Scientist: The target is a putative carbohydrate-binding module from a Streptomyces protein, annotated under glycosyl hydrolase family 98. Our binder is a nanobody, numbered sequentially along its chain.

Target sequence: MLVEAGLERVSDGLHTEPELTRGRSYKLAVACAGKGKITLSIALKDPIRRTMECDGVPLRQRLTASAAKVRIDTEGMPGSTGMVAWRLDKADK

Starting nanobody: QVQLVESGGGLVQAGDSLRLSCAASGRTSSFYAMGWFRQALGKEREFVAVITNVFGSTYYTDSVKGRFTISRDNAKNTVYLQMNSLKPEDTAVYYCARLLRVRYSGGISADGVDYWGQGTQVTVSS

Predicted structure:
């Protein structure tokens, strides 16, 4: 079931704080197309940080919500350009 | 450098269906979103529906949910709006749009649009 999705410029970044159910699992897909790299940060109790190329290949990340609100952010590395797309869904159960 | 051409508008009766098409030409990308806005006489342009290309997500304004369906044909670079169970309040000029920004958080704004079509009139009589 879709929780949230969007499209942003790499220079603006993805910046969101969805309301989640503590203890429930979710699936995040992120893709970046353009030049350079972005960093993905998910503010869980054990934070997740991933670097990915802006080559259009999706990164898929499963997460378990540690709180009712979870920050999800991307930031472009210097010189990076393009678009970031994402989709967050509830995982099965 | 991008052109959006709408078609399929017209005059119909309440309860009828129409299908709008929007053909995109010029520089295109799998990362841009395509959507529909509408503007009724004396009102501001409002969001109707959007489809993202990368993950295929769709969003609709509340007043059209269950009645309107947005879809795309990537081979033709065309986006469709199937409008069923039309009501007089659906009367408006419908604009195709390409969006650089889409956020699922209670509304999609025209601020994210970088190209508009010319518009096609849809008139629904009672």

Where is the site?

Colleague: Mostly on the target's strands: Glu4 to Arg9, Ala29 to Ala33, and Met83 to Arg87, with nearby residues such as His15 and Pro58. The structures are models, and every effect on binding is a computed estimate, untested at the bench.

Scientist: Each variant is compared with the parent sequence, the best design so far. The binder's Tyr59, in CDR2, has no steady target contact. Could Tyr59→Arg weaken the interaction?

Colleague: Unlikely; it is predicted to strengthen it greatly, and the swap is kept. Arg59 has no steady contact either, though the binder's Tyr104 and Ser105 gain backbone hydrogen bonds to target Glu4. The effect may be indirect.

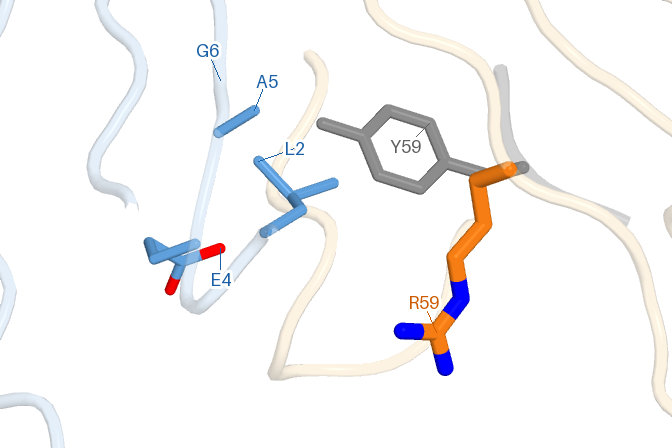
Tyr59→Arg, with the old side chain gray, the new one orange, and target Leu2, Glu4, Ala5 and Gly6 blue. In every panel, a dashed line is a polar contact in that particular model; the discussion ignores those that don't recur across predictions.

Scientist: In CDR3, Arg103 forms a salt bridge with target Glu8 and a hydrogen bond to the target's His15 backbone. Would Arg103→Gly be a step backward?

Colleague: Yes, predicted binding worsens sharply, and no reliable bound arrangement emerges. Glycine can supply neither side-chain contact and may also make the loop too flexible. Arg103 stays.

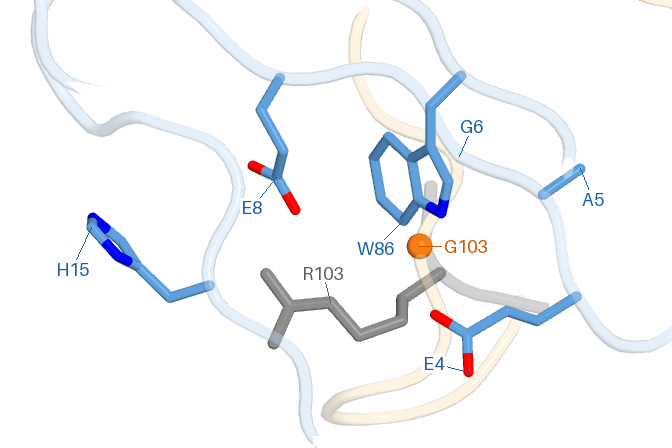
Arg103→Gly, shown with target Glu8, His15 and Trp86.

Scientist: Leu100, also in CDR3, rests against target Met83. Is Leu100→Arg expected to increase affinity?

Colleague: No; a large decrease is expected, with the nanobody's placement left uncertain. A long, positive side chain probably sits poorly near the target's nonpolar Leu7 and Met83 and its positive Arg9.

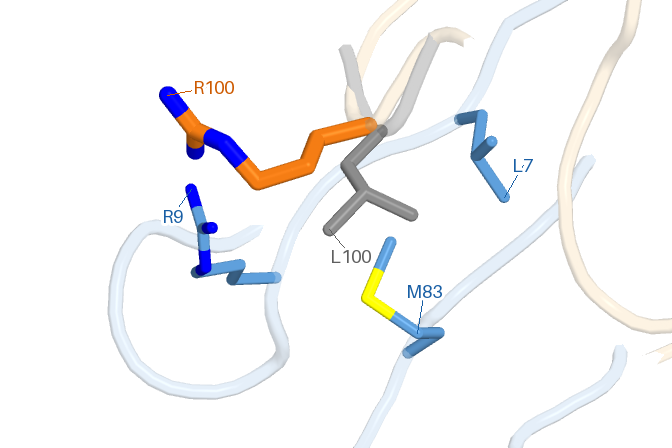
Leu100→Arg laid onto the parent's pose, with target Leu7, Arg9 and Met83.

Scientist: Thr52 in CDR2 has no consistent contact with the target. Judge the Thr52→Asp variant: does predicted binding drop?

Colleague: No, it climbs, making this the parent sequence. Asp52 only grazes target Leu7, but its surroundings shift. The binder's Val54 now meets target Ala85, and Val102 meets Leu7. Meanwhile Leu100 loses its packing on target Met83, Arg101 stops packing on Glu8 and nears the like-charged Arg9, and Arg103 loses its Glu8 salt bridge. The loops may settle better overall, but these mixed changes give no clear cause.

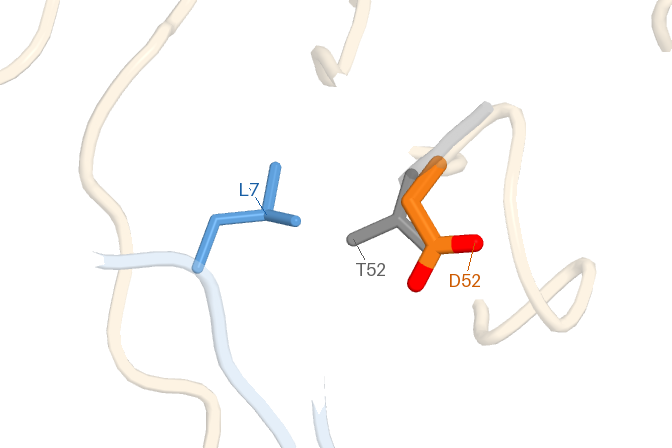
Thr52→Asp, shown with target Leu7.

Scientist: Tyr104 in CDR3 lies against target Ala5, and their backbones share a hydrogen bond. Could Tyr104→Arg weaken the interaction?

Colleague: Yes, the prediction is weaker binding. Arg104 contacts target Glu4 and hydrogen-bonds to Thr16, but the Ala5 pairing disappears. The binder's Arg101 regains target Glu8, while Arg103 loses His15 and Trp86. Tyrosine's ring may help hold this loop along the strand.

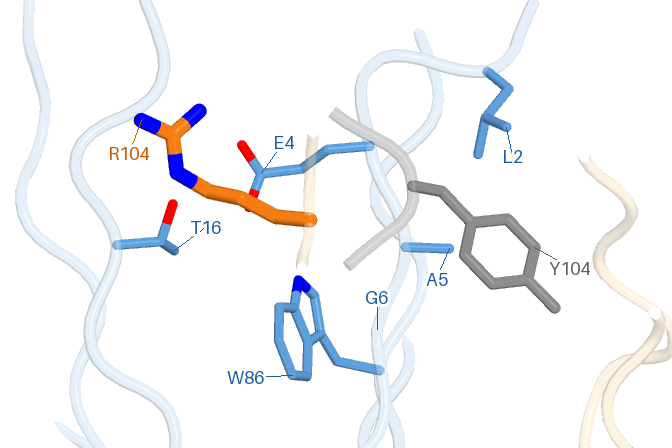
Tyr104→Arg, shown with target Glu4, Ala5, Thr16 and Trp86.

Scientist: Phe31 in CDR1 covers target Ala31, Cys32, Ala33, Met83 and Ala85. Would Phe31→Asn be a step backward?

Colleague: Yes, a long one in the model. Asn31 hydrogen-bonds to the backbone at target Ala31 and Met83, but those bonds apparently cannot replace burying this nonpolar patch.

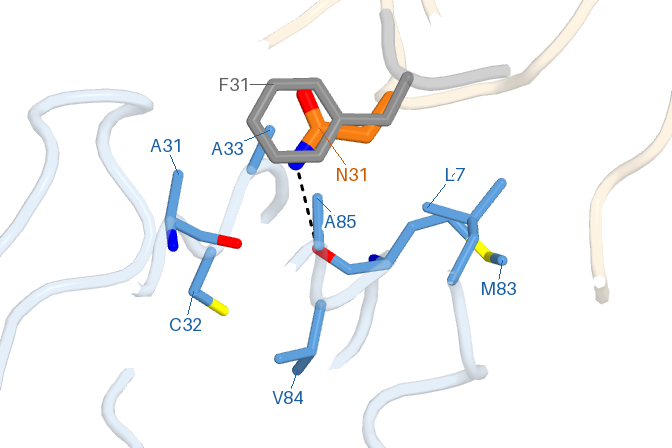
Phe31→Asn, shown with target Ala31, Cys32, Ala33, Met83 and Ala85.

Scientist: So the parent sequence still has phenylalanine over that patch. Is Phe31→Gly expected to increase affinity?

Colleague: No; a steep decrease is expected. Gly31 merely brushes target Leu7 and Met83. The binder's Arg101 moves away from target Arg9, but any relief seems outweighed by leaving the patch uncovered.

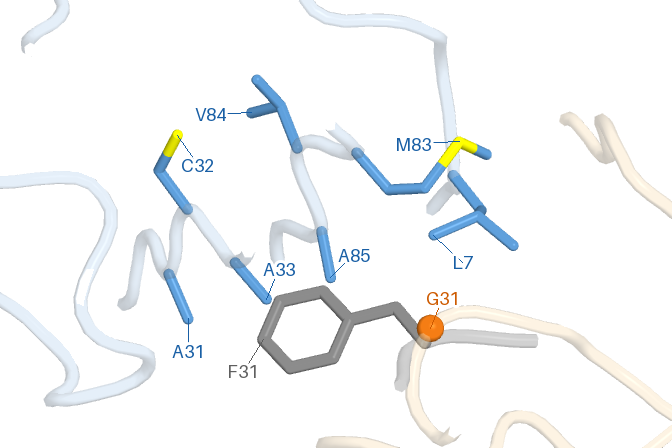
Phe31→Gly, shown with target Leu7, Ala31, Met83 and Ala85.

Scientist: Val102 in CDR3 touches target Leu7 and bonds to it backbone to backbone. Judge the Val102→Ala variant: does predicted binding drop?

Colleague: No, it holds steady, so valine stays. Ala102 loses the packing but keeps the hydrogen bond, which may matter more. The binder's Leu100, Arg101 and Tyr104 also pick up target Met83, Glu8 and Gly6, respectively, and Arg101 leaves Arg9, which could compensate.

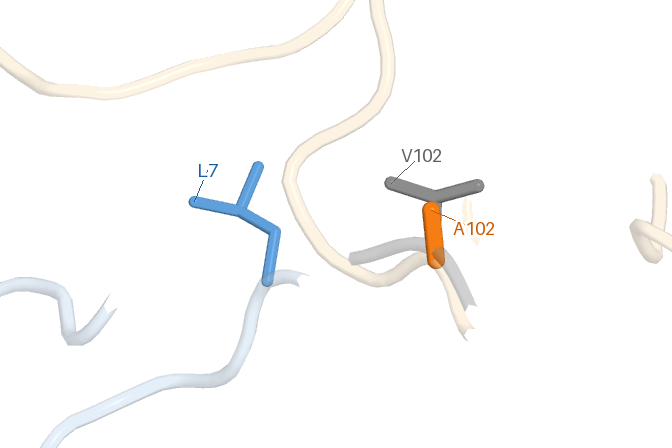
Val102→Ala, shown with target Leu7.

Scientist: Phe55 in CDR2 contacts target Ala29, Val30, Ala31, Pro58, Ala85, Trp86 and Arg87. Could Phe55→Glu weaken the interaction?

Colleague: Yes, it likely weakens it severely, and the model finds no dependable complex. Even with the target's Arg87 nearby, a carboxylate is probably a poor substitute for a flat ring on this largely nonpolar surface.

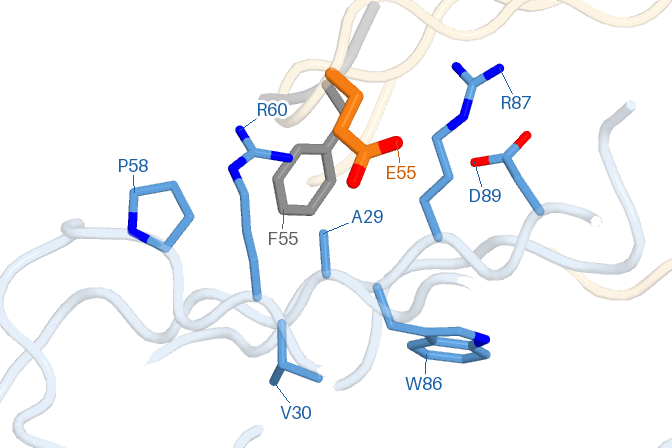
Phe55→Glu laid onto the parent's pose, with target Ala29, Val30, Pro58, Arg60, Trp86 and Arg87.

Scientist: Ser105 in CDR3 sits against target Glu4. Would Ser105→Lys be a step backward?

Colleague: No, the prediction is more like standing still, and serine remains. Lys105 forms no lasting contact despite the opposite charge on target Glu4. It may simply stay out in the solvent.

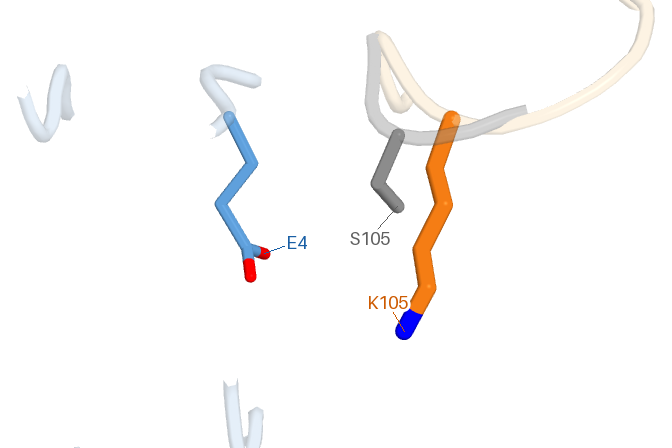
Ser105→Lys, shown with target Glu4.

Scientist: The binder's Leu100 now only skims target Leu7, Glu8 and Met83. Is Leu100→Met expected to increase affinity?

Colleague: No; little change is expected, so it isn't adopted. Met100 settles against target Met83, and the binder's Arg101 contacts Glu8 while leaving Arg9. An uncharged chain seems to fit here, but the extra packing brings no evident benefit.

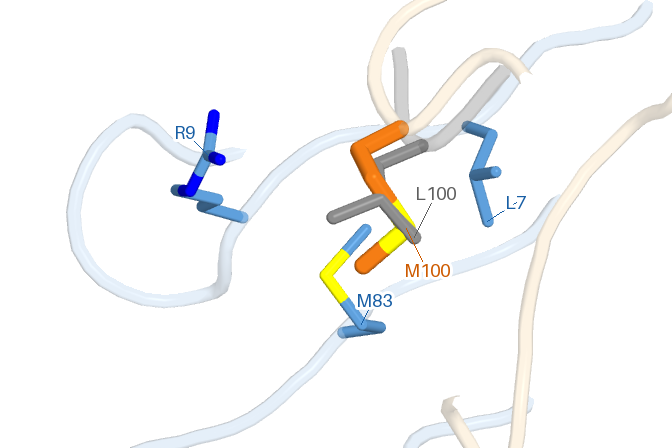
Leu100→Met, shown with target Leu7, Arg9 and Met83.

Scientist: Back to the binder's Phe55, spread between target Ala29, Pro58 and Trp86. Judge the Phe55→Ile variant: does predicted binding drop?

Colleague: Yes, it drops steeply, with no trustworthy binding position. Isoleucine is hydrophobic, so that property alone appears insufficient. Its branched shape probably cannot cover what the ring does.

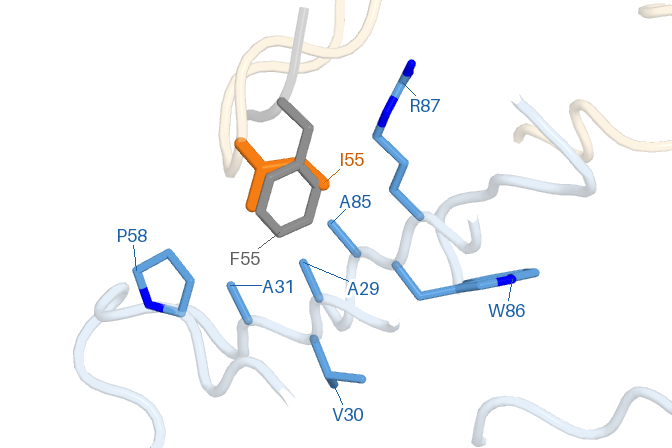
Phe55→Ile, shown with target Ala29, Val30, Ala31, Pro58, Ala85, Trp86 and Arg87.

Scientist: The binder's Tyr104 still has its packing and backbone bond with target Ala5. Could Tyr104→Trp weaken the interaction?

Colleague: Yes, the model says it does. Yet Trp104 keeps both and also reaches target Gly6, so the contacts don't explain the loss. Perhaps the larger ring fits less comfortably, or tyrosine's hydroxyl matters.

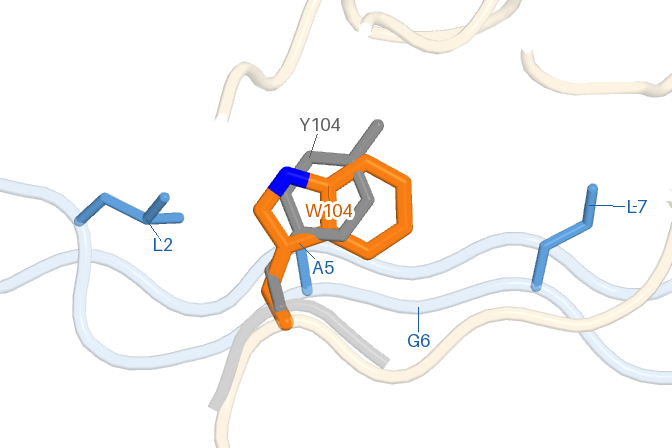
Tyr104→Trp, shown with target Leu2, Ala5, Gly6 and Leu7.

Scientist: Arg101 in CDR3 forms salt bridges with target Glu8 and Asp12 and lies close to target Arg9. Would Arg101→Val be a step backward?

Colleague: No, a predicted step forward, and it joins the parent sequence. Val101 nestles against target Glu8 and Arg9. Exposed salt bridges often contribute little, so removing the repulsion from Arg9 may outweigh their loss. Valine also suits an extended, strand-like backbone.

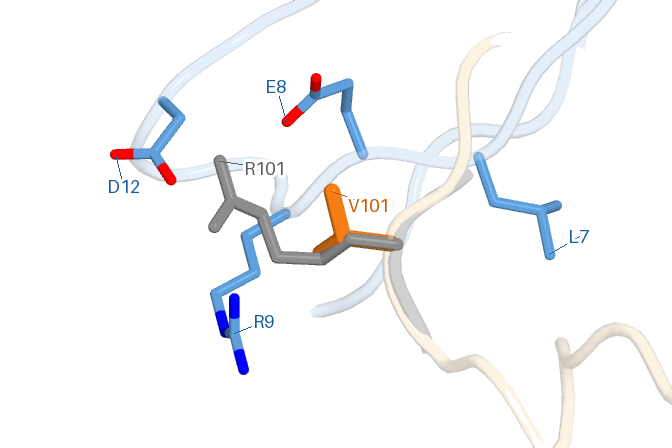
Arg101→Val, shown with target Leu7, Glu8, Arg9 and Asp12.

Scientist: In this parent, Tyr104 lies over target Ala5 and Gly6, keeping its backbone bond to Ala5. Is Tyr104→Leu expected to increase affinity?

Colleague: No; a large decrease is expected. Leu104 hardly reaches target Ala5, and the backbone bond is gone. Together with arginine and tryptophan, this suggests the position needs tyrosine's particular shape and chemistry.

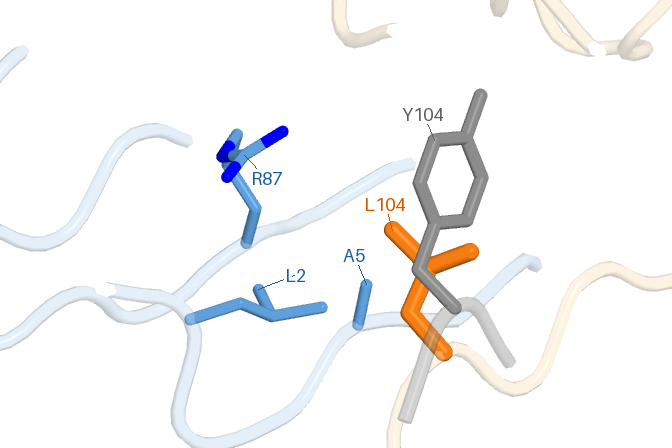
Tyr104→Leu with the parent laid onto the variant's pose, showing target Leu2, Ala5 and Arg87.

Scientist: The binder's Phe31 still spans target Ala31 to Ala33, Met83 and Ala85. Judge the Phe31→Ile variant: does predicted binding drop?

Colleague: No, it stays about level, and phenylalanine is retained. Ile31 covers most of the patch, trading target Ala31 for Leu7. The binder's Asp52 also packs against target Leu7, while Val101 loses Arg9. Given asparagine and glycine, the requirement looks like nonpolar bulk, with the ring optional.

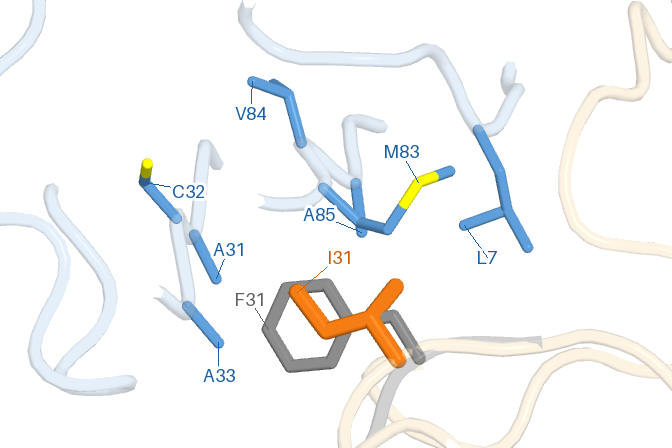
Phe31→Ile, shown with target Leu7, Ala31, Cys32, Ala33, Met83 and Ala85.

Scientist: The binder's Leu100 makes only glancing contact with target Leu7, Arg9 and Met83. Could Leu100→Gly weaken the interaction?

Colleague: Unlikely; predicted binding stays similar, and the parent sequence is unchanged. Gly100 still grazes target Leu7 and Met83. Leucine apparently contributes little here, so arginine's penalty probably came from what it introduced.

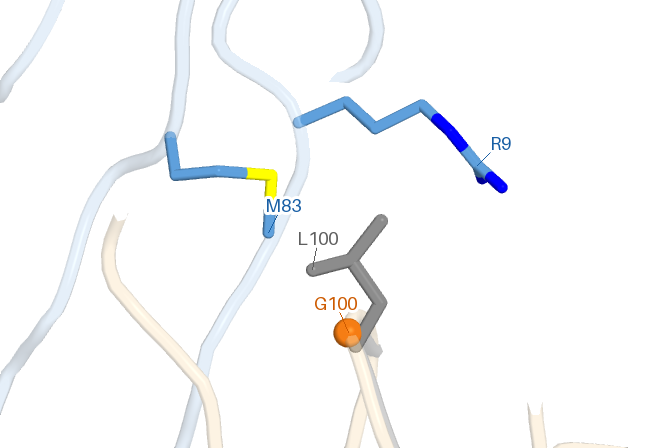
Leu100→Gly, shown with target Arg9 and Met83.

Scientist: The binder's Phe55 keeps its broad footprint and now has a backbone hydrogen bond to target Arg87. Would Phe55→Leu be a step backward?

Colleague: Yes, modeled binding is far worse, and the complex again has no convincing arrangement. Like glutamate and isoleucine, leucine lacks the flat aromatic face that this surface seems to require.

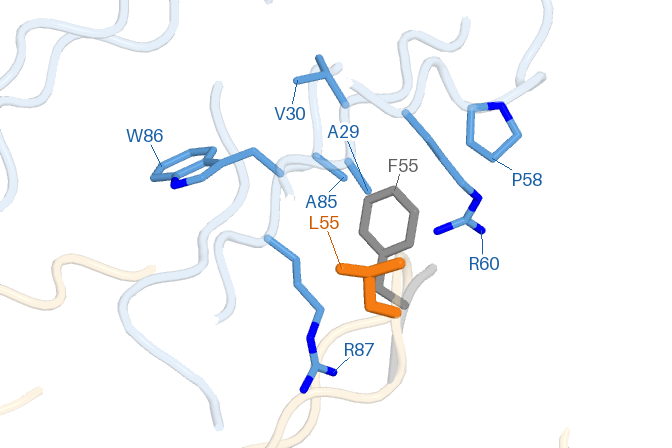
Phe55→Leu laid onto the parent's pose, with target Ala29, Val30, Pro58, Ala85, Trp86 and Arg87.

Scientist: Which design comes out best overall?

Colleague: The one carrying Thr52→Asp, Tyr59→Arg and Arg101→Val. It is predicted to bind far better than the starting nanobody, with a confidently modeled interface.

Final nanobody: QVQLVESGGGLVQAGDSLRLSCAASGRTSSFYAMGWFRQALGKEREFVAVIDNVFGSTRYTDSVKGRFTISRDNAKNTVYLQMNSLKPEDTAVYYCARLLVVRYSGGISADGVDYWGQGTQVTVSS

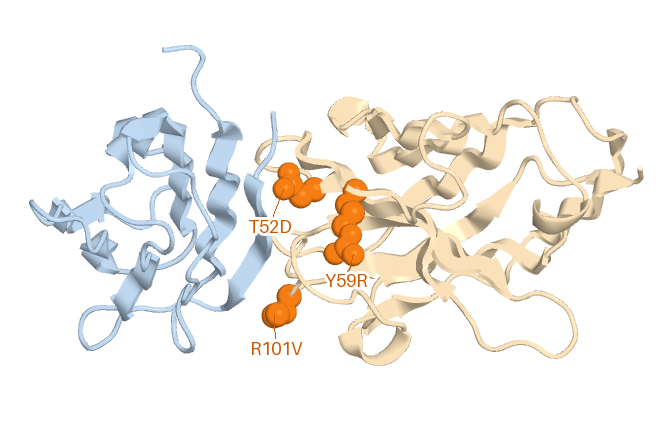
The final complex, with the target pale blue, the binder pale orange, and side chains that differ from the start as orange spheres.

Scientist: What does this target want from a binder?

Colleague: The predictions favor covering its two nonpolar patches. Binder position 55 wants phenylalanine between target Ala29, Pro58 and Trp86, where no replacement tried comes close. Position 31 wants a sizable hydrophobe, phenylalanine or isoleucine, over target Ala33, Met83 and Ala85.

They also favor CDR3 running along the target's first strand, with backbone bonds from binder position 102 to target Leu7 and from 104 to Ala5. That goes with tyrosine at 104, arginine at 103 reaching the target's His15 backbone, and valine over arginine at 101. Binder Asp52 and Arg59 are favored too, for less clear reasons.

The binder tolerates methionine or glycine at 100, alanine at 102 and lysine at 105 without predicted gain. The models argue against arginine at 100, near the target's Arg9, against glycine at 103, and against putting small or polar side chains over the nonpolar patches.